# Fitting a helical minibinder to a CRISPR-associated protein from Thermonema

A phenylalanine on one of the target's helices is the landmark of this binding site, with a tyrosine a turn further along and a group of strands and loops nearby. The target is a CRISPR-associated protein from Thermonema, possibly a single domain of it, and the binder is a helical miniprotein of 83 residues. All structures and changes in binding described here come from computation, not from experiment.

Target sequence: MSGQVYKKCLINLSNHPFEGWGEAQKQAAIREFGAVEDLPFPEIPPQWGIEEVNRLAEEMTQQIVERQPLALHLAGEFTFCYQLVKRLEAAGIRCVVATSRRMVQQLADNRKEVRFEFVRFRDYYSLK

Starting binder: DEEYYDELVQQLLQAMQEFIEGDMDLEEVYEIFERVMKQLNLEIIEEILAFFEMMIESYDDEELDELYEAMQELFEELMEEQQ

Structure prediction before any mutation:
Amino acid sequence: MSGQVYKKCLINLSNHPFEGWGEAQKQAAIREFGAVEDLPFPEIPPQWGIEEVNRLAEEMTQQIVERQPLALHLAGEFTFCYQLVKRLEAAGIRCVVATSRRMVQQLADNRKEVRFEFVRFRDYYSLK
Amino acid sequence: DEEYYDELVQQLLQAMQEFIEGDMDLEEVYEIFERVMKQLNLEIIEEILAFFEMMIESYDDEELDELYEAMQELFEELMEEQQ
Repeated sequence: MSGQVYKKCLINLSNHPFEGWGEAQKQAAIREFGAVEDLPFPEIPPQWGIEEVNRLAEEMTQQIVERQPLALHLAGEFTFCYQLVKRLEAAGIRCVVATSRRMVQQLADNRKEVRFEFVRFRDYYSLK
Repeated sequence: DEEYYDELVQQLLQAMQEFIEGDMDLEEVYEIFERVMKQLNLEIIEEILAFFEMMIESYDDEELDELYEAMQELFEELMEEQQ
């Protein structure tokens, strides 16, 4: 019953809920996509083969296509993400991933701290 | 056919996943890459490399960078063999 819930949104399919994103990433997502809605990343058991992965990717594709998002932010288990991106892009759904730059900061006592600075949402290539 | 290549791609991607989880070392992953990539066409290998490059940003892992470079070197060898 969500025919009126079409909105400008990014669906976040990852293990990092929007609330926990850094401020720059949140602002970039709001600026480009309007809003962000979390979708829990599914468990991908290590014993699954391609048939199980494909079945889940098909189910998730149908679910996402029905929601008609502006784009999908996708990061997680490699075998599932690969199969999902192929299906979503074939269905016309834009897929992106947040990128960051490694920053090294000097600390006292010859220690260094590495932190990551959000850069952009990068489009996946169409996979076939 | 694409279903056949999908199974081979699954093996490569599963090996990458096991590597980042610490269940497989670099030498083991490279052996799988060497065996499986020879069975794929170059176009599919390029797609996997592009996918891997995009995903390594999410994991902040220098060992993944080494694996990616090793995969690129293997790809270059395969291109030379097919010319």

The phenylalanine is target F78. In the starting model, L13, M16 and I20 from the binder's first helix lie against it, as do F51, M55 and Y59 from the third, while binder Q17 forms a hydrogen bond to its backbone. Binder V9, L13 and F51 meet the tyrosine, target Y82. Every edit is made to the binder, and each variant is built from and compared with the best design so far, called the incumbent.

## 1. Q14S and D60W

The variant carrying Q14S and D60W is predicted to bind about as well as the starting design. Binder position 14, in the first helix, only grazes the target as either glutamine or serine. In the loop after the third helix, tryptophan keeps the aspartate's contact with target F116 and adds target R102, but binder M54 loses contact with target D123. The larger side chain brings no evident net gain, and neither edit is kept.

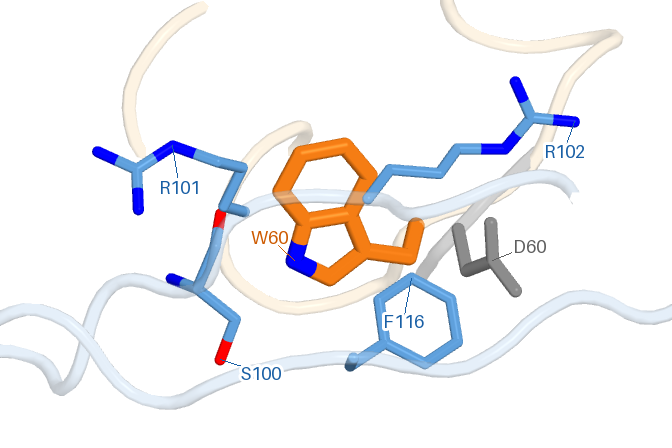
D60W near target R102 and F116, with the old side chain in gray, the new one in orange and target residues in blue. Here and below, any dashes link polar atoms that lie close in one sampled model; the text goes by what most predictions agree on, which may be fewer bonds.

## 2. I20V, E47F, E57K and E62Q

Together, I20V, E47F, E57K and E62Q are predicted to be deleterious. The variant cannot be placed reliably on the target, so only the old contacts offer clues. The three binder glutamates make marginal contacts, whereas I20 rests against target F78. Shortening I20 may uncover part of that ring, and K57 could be repelled by target R122, but the causes cannot be separated.

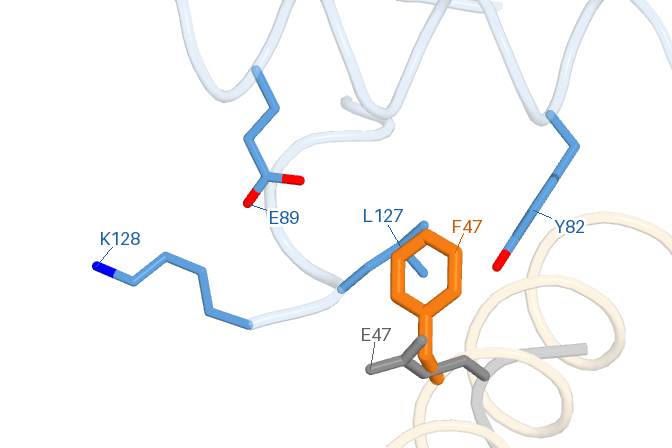
E47F with target Y82, E89, L127 and K128.

## 3. E47L, M55K, E57W and D60V

With E47L, M55K, E57W and D60V, predicted affinity is much lower. No dependable model of the complex emerges. M55K is a plausible culprit, since it puts a charge where a nonpolar methionine lies against target F78 and Y124, and burying a charge is costly. The accompanying edits may also contribute.

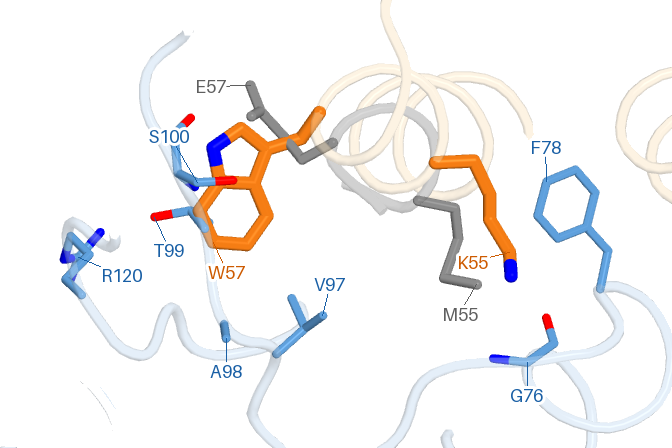
E57W and M55K, laid onto the earlier design's pose, near target F78, V97, T99 and S100.

## 4. Y59K

The single edit Y59K is expected to give a weaker binder. The tyrosine, at the end of the binder's third helix, leans on target F78, and with lysine the binding arrangement becomes uncertain. A slender chain ending in a compact charge may cover the phenyl ring less well than tyrosine does. The starting design remains the incumbent.

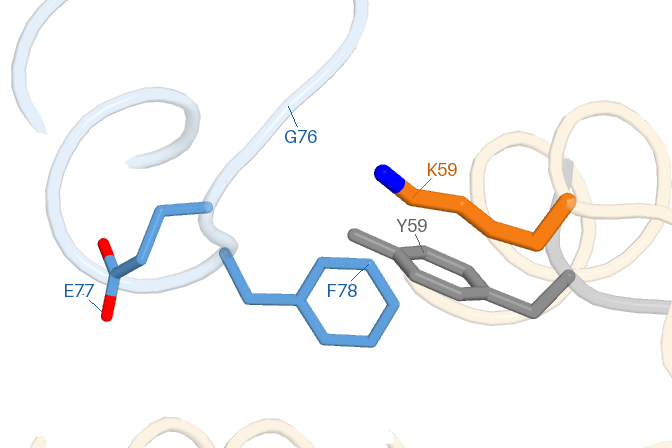
Y59K beside target G76, E77 and F78.

## 5. V9A, M55V and Y59E

A variant combining V9A, M55V and Y59E is predicted to bind much worse. Its position on the target is unresolved. All three edits shrink side chains that touch target aromatics: binder V9 meets Y82, M55 meets F78 and Y124, and Y59 meets F78. Lost nonpolar contact is a likely explanation, perhaps compounded by placing a glutamate near target E77.

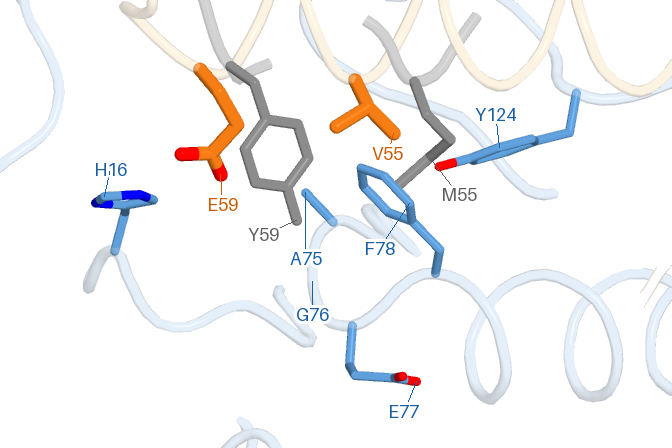
M55V and Y59E near target E77, F78 and Y124.

## 6. Q10G and L13V

Pairing Q10G with L13V lowers predicted affinity sharply. In the incumbent, binder Q10 touches target I50 and T79, and L13 sits among target F78, T79 and Y82. The variant has no trustworthy docked structure. Glycine removes a side chain and tends to destabilize helices, while valine shortens the neighbor one turn away, so the pair may leave this stretch both underfilled and loose.

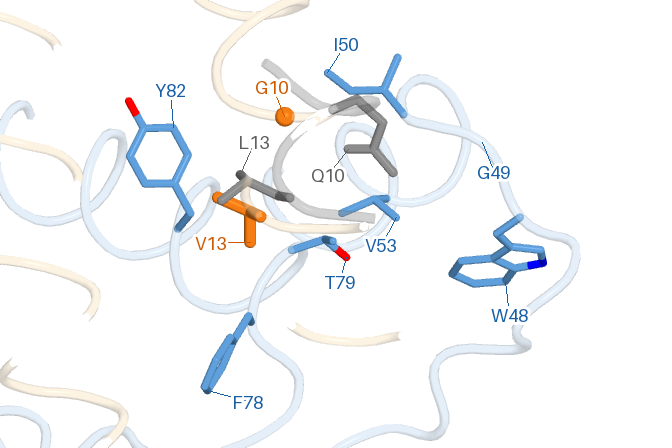
L13V and Q10G facing target I50, F78, T79 and Y82.

## 7. Q10F, L13V and Q14E

The combination of Q10F, L13V and Q14E is predicted to bind better. Binder F10 retains the glutamine's contacts with target I50 and T79 and extends to G49 and V53, a largely nonpolar patch well suited to a phenyl ring. Binder V13 keeps the leucine's partners, and E14 settles against target T79.

L13V also appears in variant 6, so valine is evidently acceptable with suitable neighbors. F10 is an attractive explanation for the gain, although it is not tested alone. All three edits enter the new incumbent.

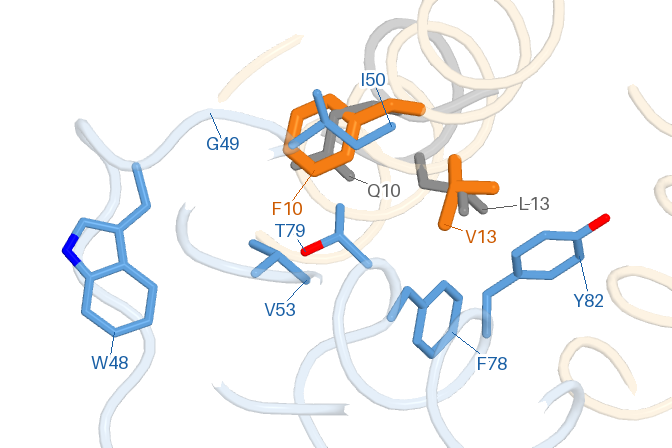
Q10F and L13V with target G49, I50, V53, F78, T79 and Y82.

## 8. V13P, Q17F, E47Y and E53R

Introducing V13P, Q17F, E47Y and E53R is expected to make a far weaker binder. The model no longer settles on a reliable arrangement. Proline probably distorts the first helix where it faces target F78, and a phenylalanine side chain cannot reproduce the hydrogen bond from binder Q17. Binder E47 also stands to lose its hydrogen bond to the backbone of target K128, while binder E53 has no steady contact to lose.

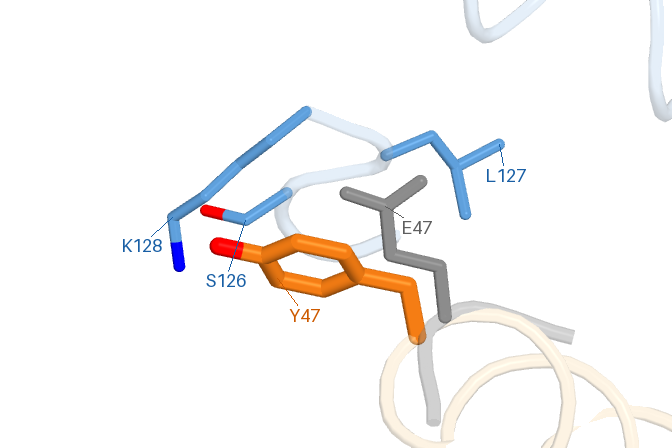
E47Y, laid onto the earlier design's pose, beside target S126, L127 and K128.

## 9. V9T

On its own, V9T is predicted to be beneficial. Both valine and threonine at this first-helix position rest against target Y82, so the contacts do not explain the gain. Threonine keeps the branched shape while exchanging a methyl for a hydroxyl, which might suit a partly exposed position. The incumbent now includes T9.

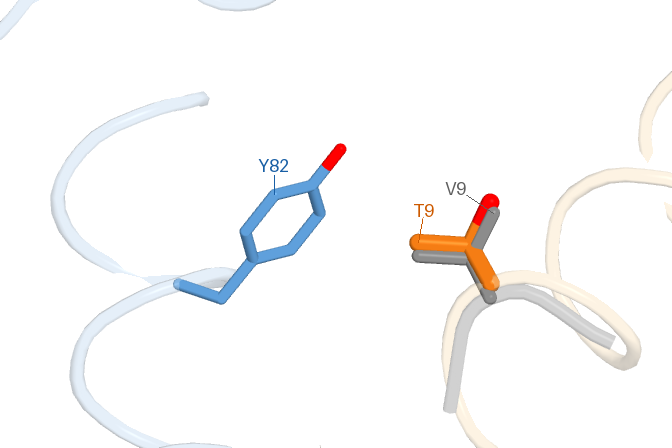
V9T against target Y82.

## 10. F10Y, E47D, S58V and D60E

Predicted affinity falls steeply with F10Y, E47D, S58V and D60E. Some local contacts look attractive: binder Y10 keeps the phenylalanine's partners and adds a hydrogen bond to the backbone of target W48, and V58 makes firmer contact with target V97. Binder position 47 stays peripheral.

However, binder D60 in the incumbent touches target F116 and forms a salt bridge with R102, whereas the longer E60 loses the bridge and only brushes F116. That loss may contribute, and an added hydrogen bond clearly does not guarantee a better prediction.

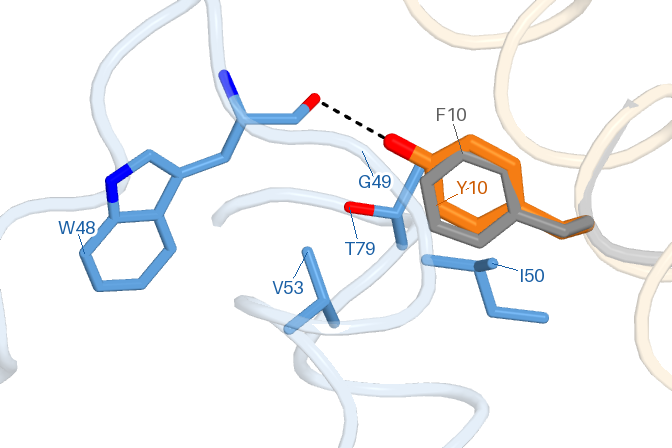
F10Y among target W48, G49, I50, V53 and T79.

## 11. V13I and Q17L

The double edit V13I and Q17L is predicted to be strongly deleterious. Where this variant would sit is unclear. Leucine cannot replace the hydrogen bond from binder Q17 to the backbone of target F78, and isoleucine may fit awkwardly among target F78, T79 and Y82. As in variant 8, positions 13 and 17 change together, so the importance of the hydrogen bond remains an inference.

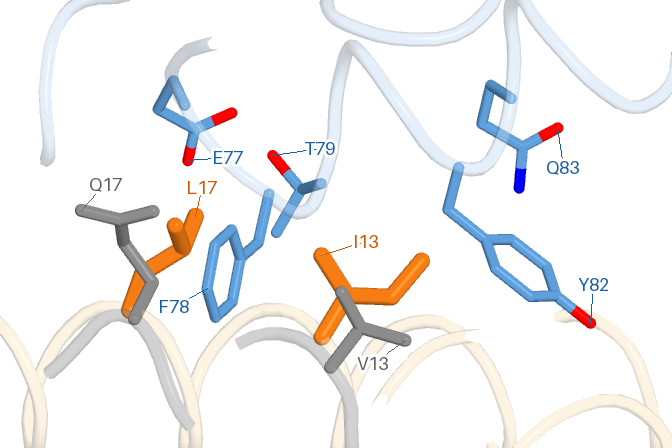
V13I and Q17L, laid onto the earlier design's pose, near target E77, F78, T79 and Y82.

## 12. M55V and E57D

With M55V and E57D, the design is predicted to bind far worse. Binder V55 still touches target F78 but no longer reaches Y124. Binder D57 preserves the glutamate's salt bridge with target R122, while binder D60 loses its bridge to target R102 and its contact with F116. Together with variants 3 and 5, this suggests that methionine's long nonpolar chain is useful for spanning the two aromatic rings.

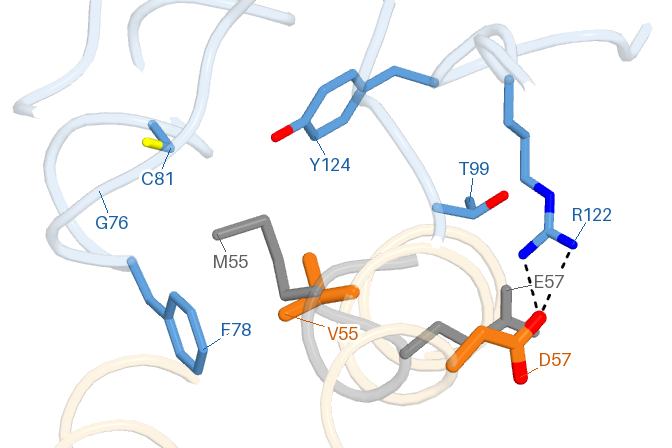
M55V and E57D with target F78, R122 and Y124.

## 13. E47R, M54V, Y59R and D60N

The set E47R, M54V, Y59R and D60N is expected to yield a stronger binder. Binder R47 only skims target Y82, and V54 keeps target Y124 while giving up R122. Binder N60 trades the salt bridge for a hydrogen bond to the backbone of target S100, staying against R102 and F116. Binder E57 and S58 also gain contact with target R122 and V97, respectively.

Binder R59 retains the contact with target F78. Its flat guanidinium group may suit the ring better than the lysine of variant 4, though the surrounding sequence differs too. No single edit can be credited, and all four pass into the incumbent.

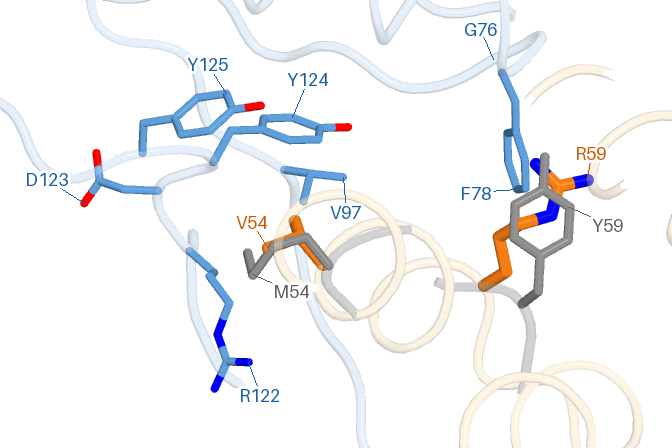
M54V and Y59R near target F78, V97, R122 and Y124.

## 14. E57F and R59M

Taken together, E57F and R59M are predicted to be neutral. Binder F57 gives up the glutamate's contact with target T99 and its salt bridge with R122. Binder M59 still lies against target F78, and R47 gains contact with target K86. Unless the effects cancel, neither that bridge nor a charge at position 59 seems essential. The incumbent stands.

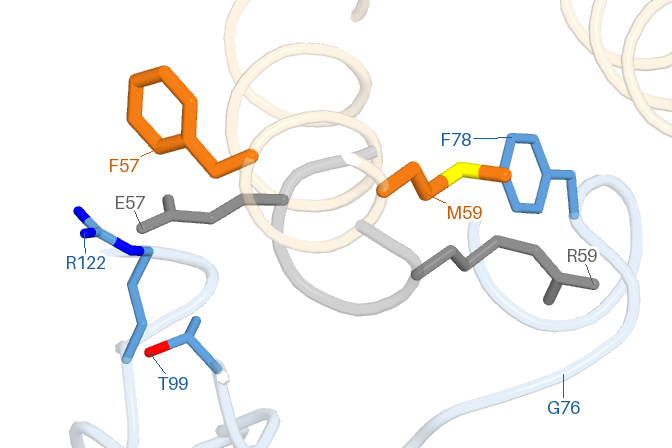
E57F and R59M with target F78, T99 and R122.

## 15. V54R

V54R leaves predicted affinity essentially unchanged. The arginine keeps the valine's contact with target Y124, reaches R122 and forms a hydrogen bond to the backbone of D123. Meanwhile binder E57 loses close packing with target T99 and R122, which may offset these additions. Valine is retained.

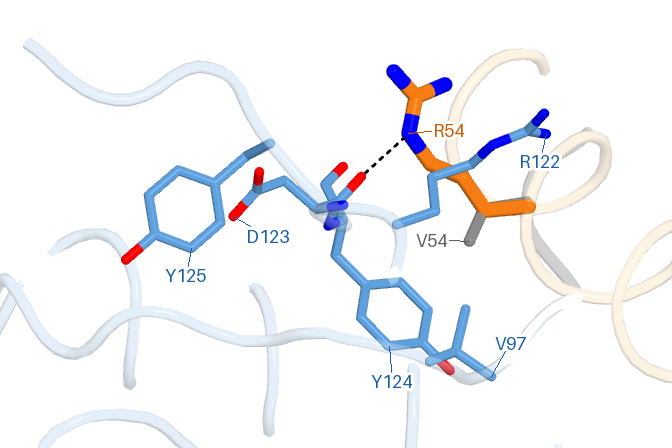
V54R alongside target R122, D123 and Y124.

## 16. M37A and E57A

For M37A with E57A, predicted affinity is higher. Position 37, in the binder's second helix, has no steady target contact before or after. Binder A57 loses the salt bridge with target R122 and only lightly touches T99, S100 and R122. The contacts therefore do not account for the gain, though alanine's preference for helices could help. Both edits are carried forward.

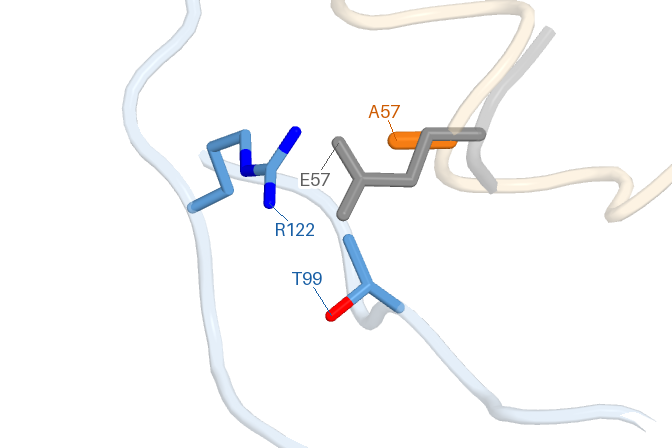
E57A near target T99 and R122.

## 17. D1S

With D1S, the design is predicted to bind much as before. Neither aspartate nor serine at the binder's amino terminus makes a lasting target contact, which is consistent with the lack of effect. The edit is not adopted.

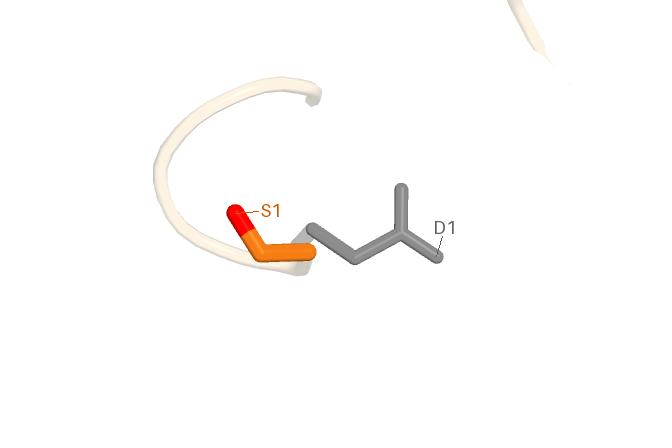
D1S, with no target residue close enough to be drawn.

## 18. V29A

The edit V29A is predicted to be neutral. This second-helix position makes no steady target contact in either form. Elsewhere, binder A57 moves against target T99 and binder E62 forms a salt bridge with target R102, without an evident overall benefit. The incumbent is unchanged.

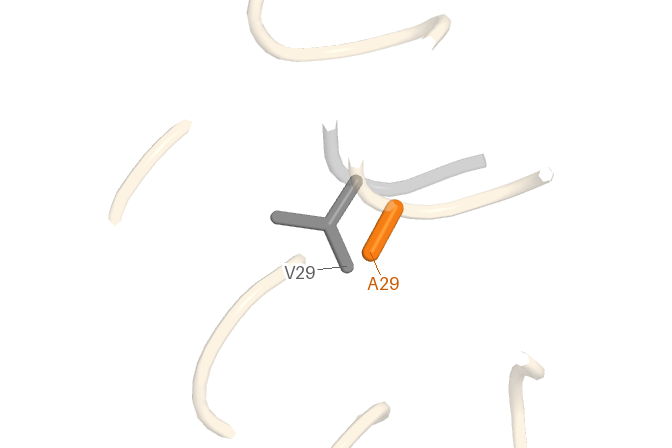
V29A, which has no target residue near enough to show.

## What the predictions favor at this site

The best design is variant 16, which carries V9T, Q10F, L13V, Q14E, M37A, E47R, M54V, E57A, Y59R and D60N. It is predicted to bind far better than the starting design, and its interface is modelled with confidence.

Final binder: DEEYYDELTFQLVEAMQEFIEGDMDLEEVYEIFERVAKQLNLEIIERILAFFEVMIASRNDEELDELYEAMQELFEELMEEQQ

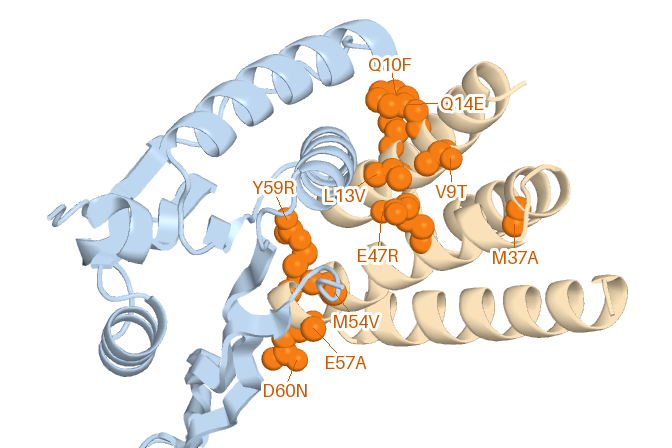
The final complex, with the target in pale blue, the binder in pale orange and side chains that differ from the start as orange spheres.

The predictions favor a largely nonpolar enclosure for target F78, formed by binder V13, M16, I20 and M55, with Q17 hydrogen bonding to the target backbone. Binder position 59 completes it and accommodates tyrosine, arginine or methionine in the backgrounds tried. Target Y82 is met by binder T9, V13, I48 and F51, and target Y124 by binder F51, V54 and M55. Binder F10 covers the patch around target I50 and V53, while the small, polar N60 lies against target R101, R102 and F116. A salt bridge from binder position 57 appears dispensable, and alanine there is part of the best design.

The predictions disfavor lysine at binder position 59. With less certainty, because these edits come in groups, they also argue against glycine at 10, proline at 13, nonpolar replacements for Q17, and a short or charged side chain at 55. Above all, they favor keeping the target's aromatic rings covered and the bond to the F78 backbone intact over collecting extra polar contacts at the rim.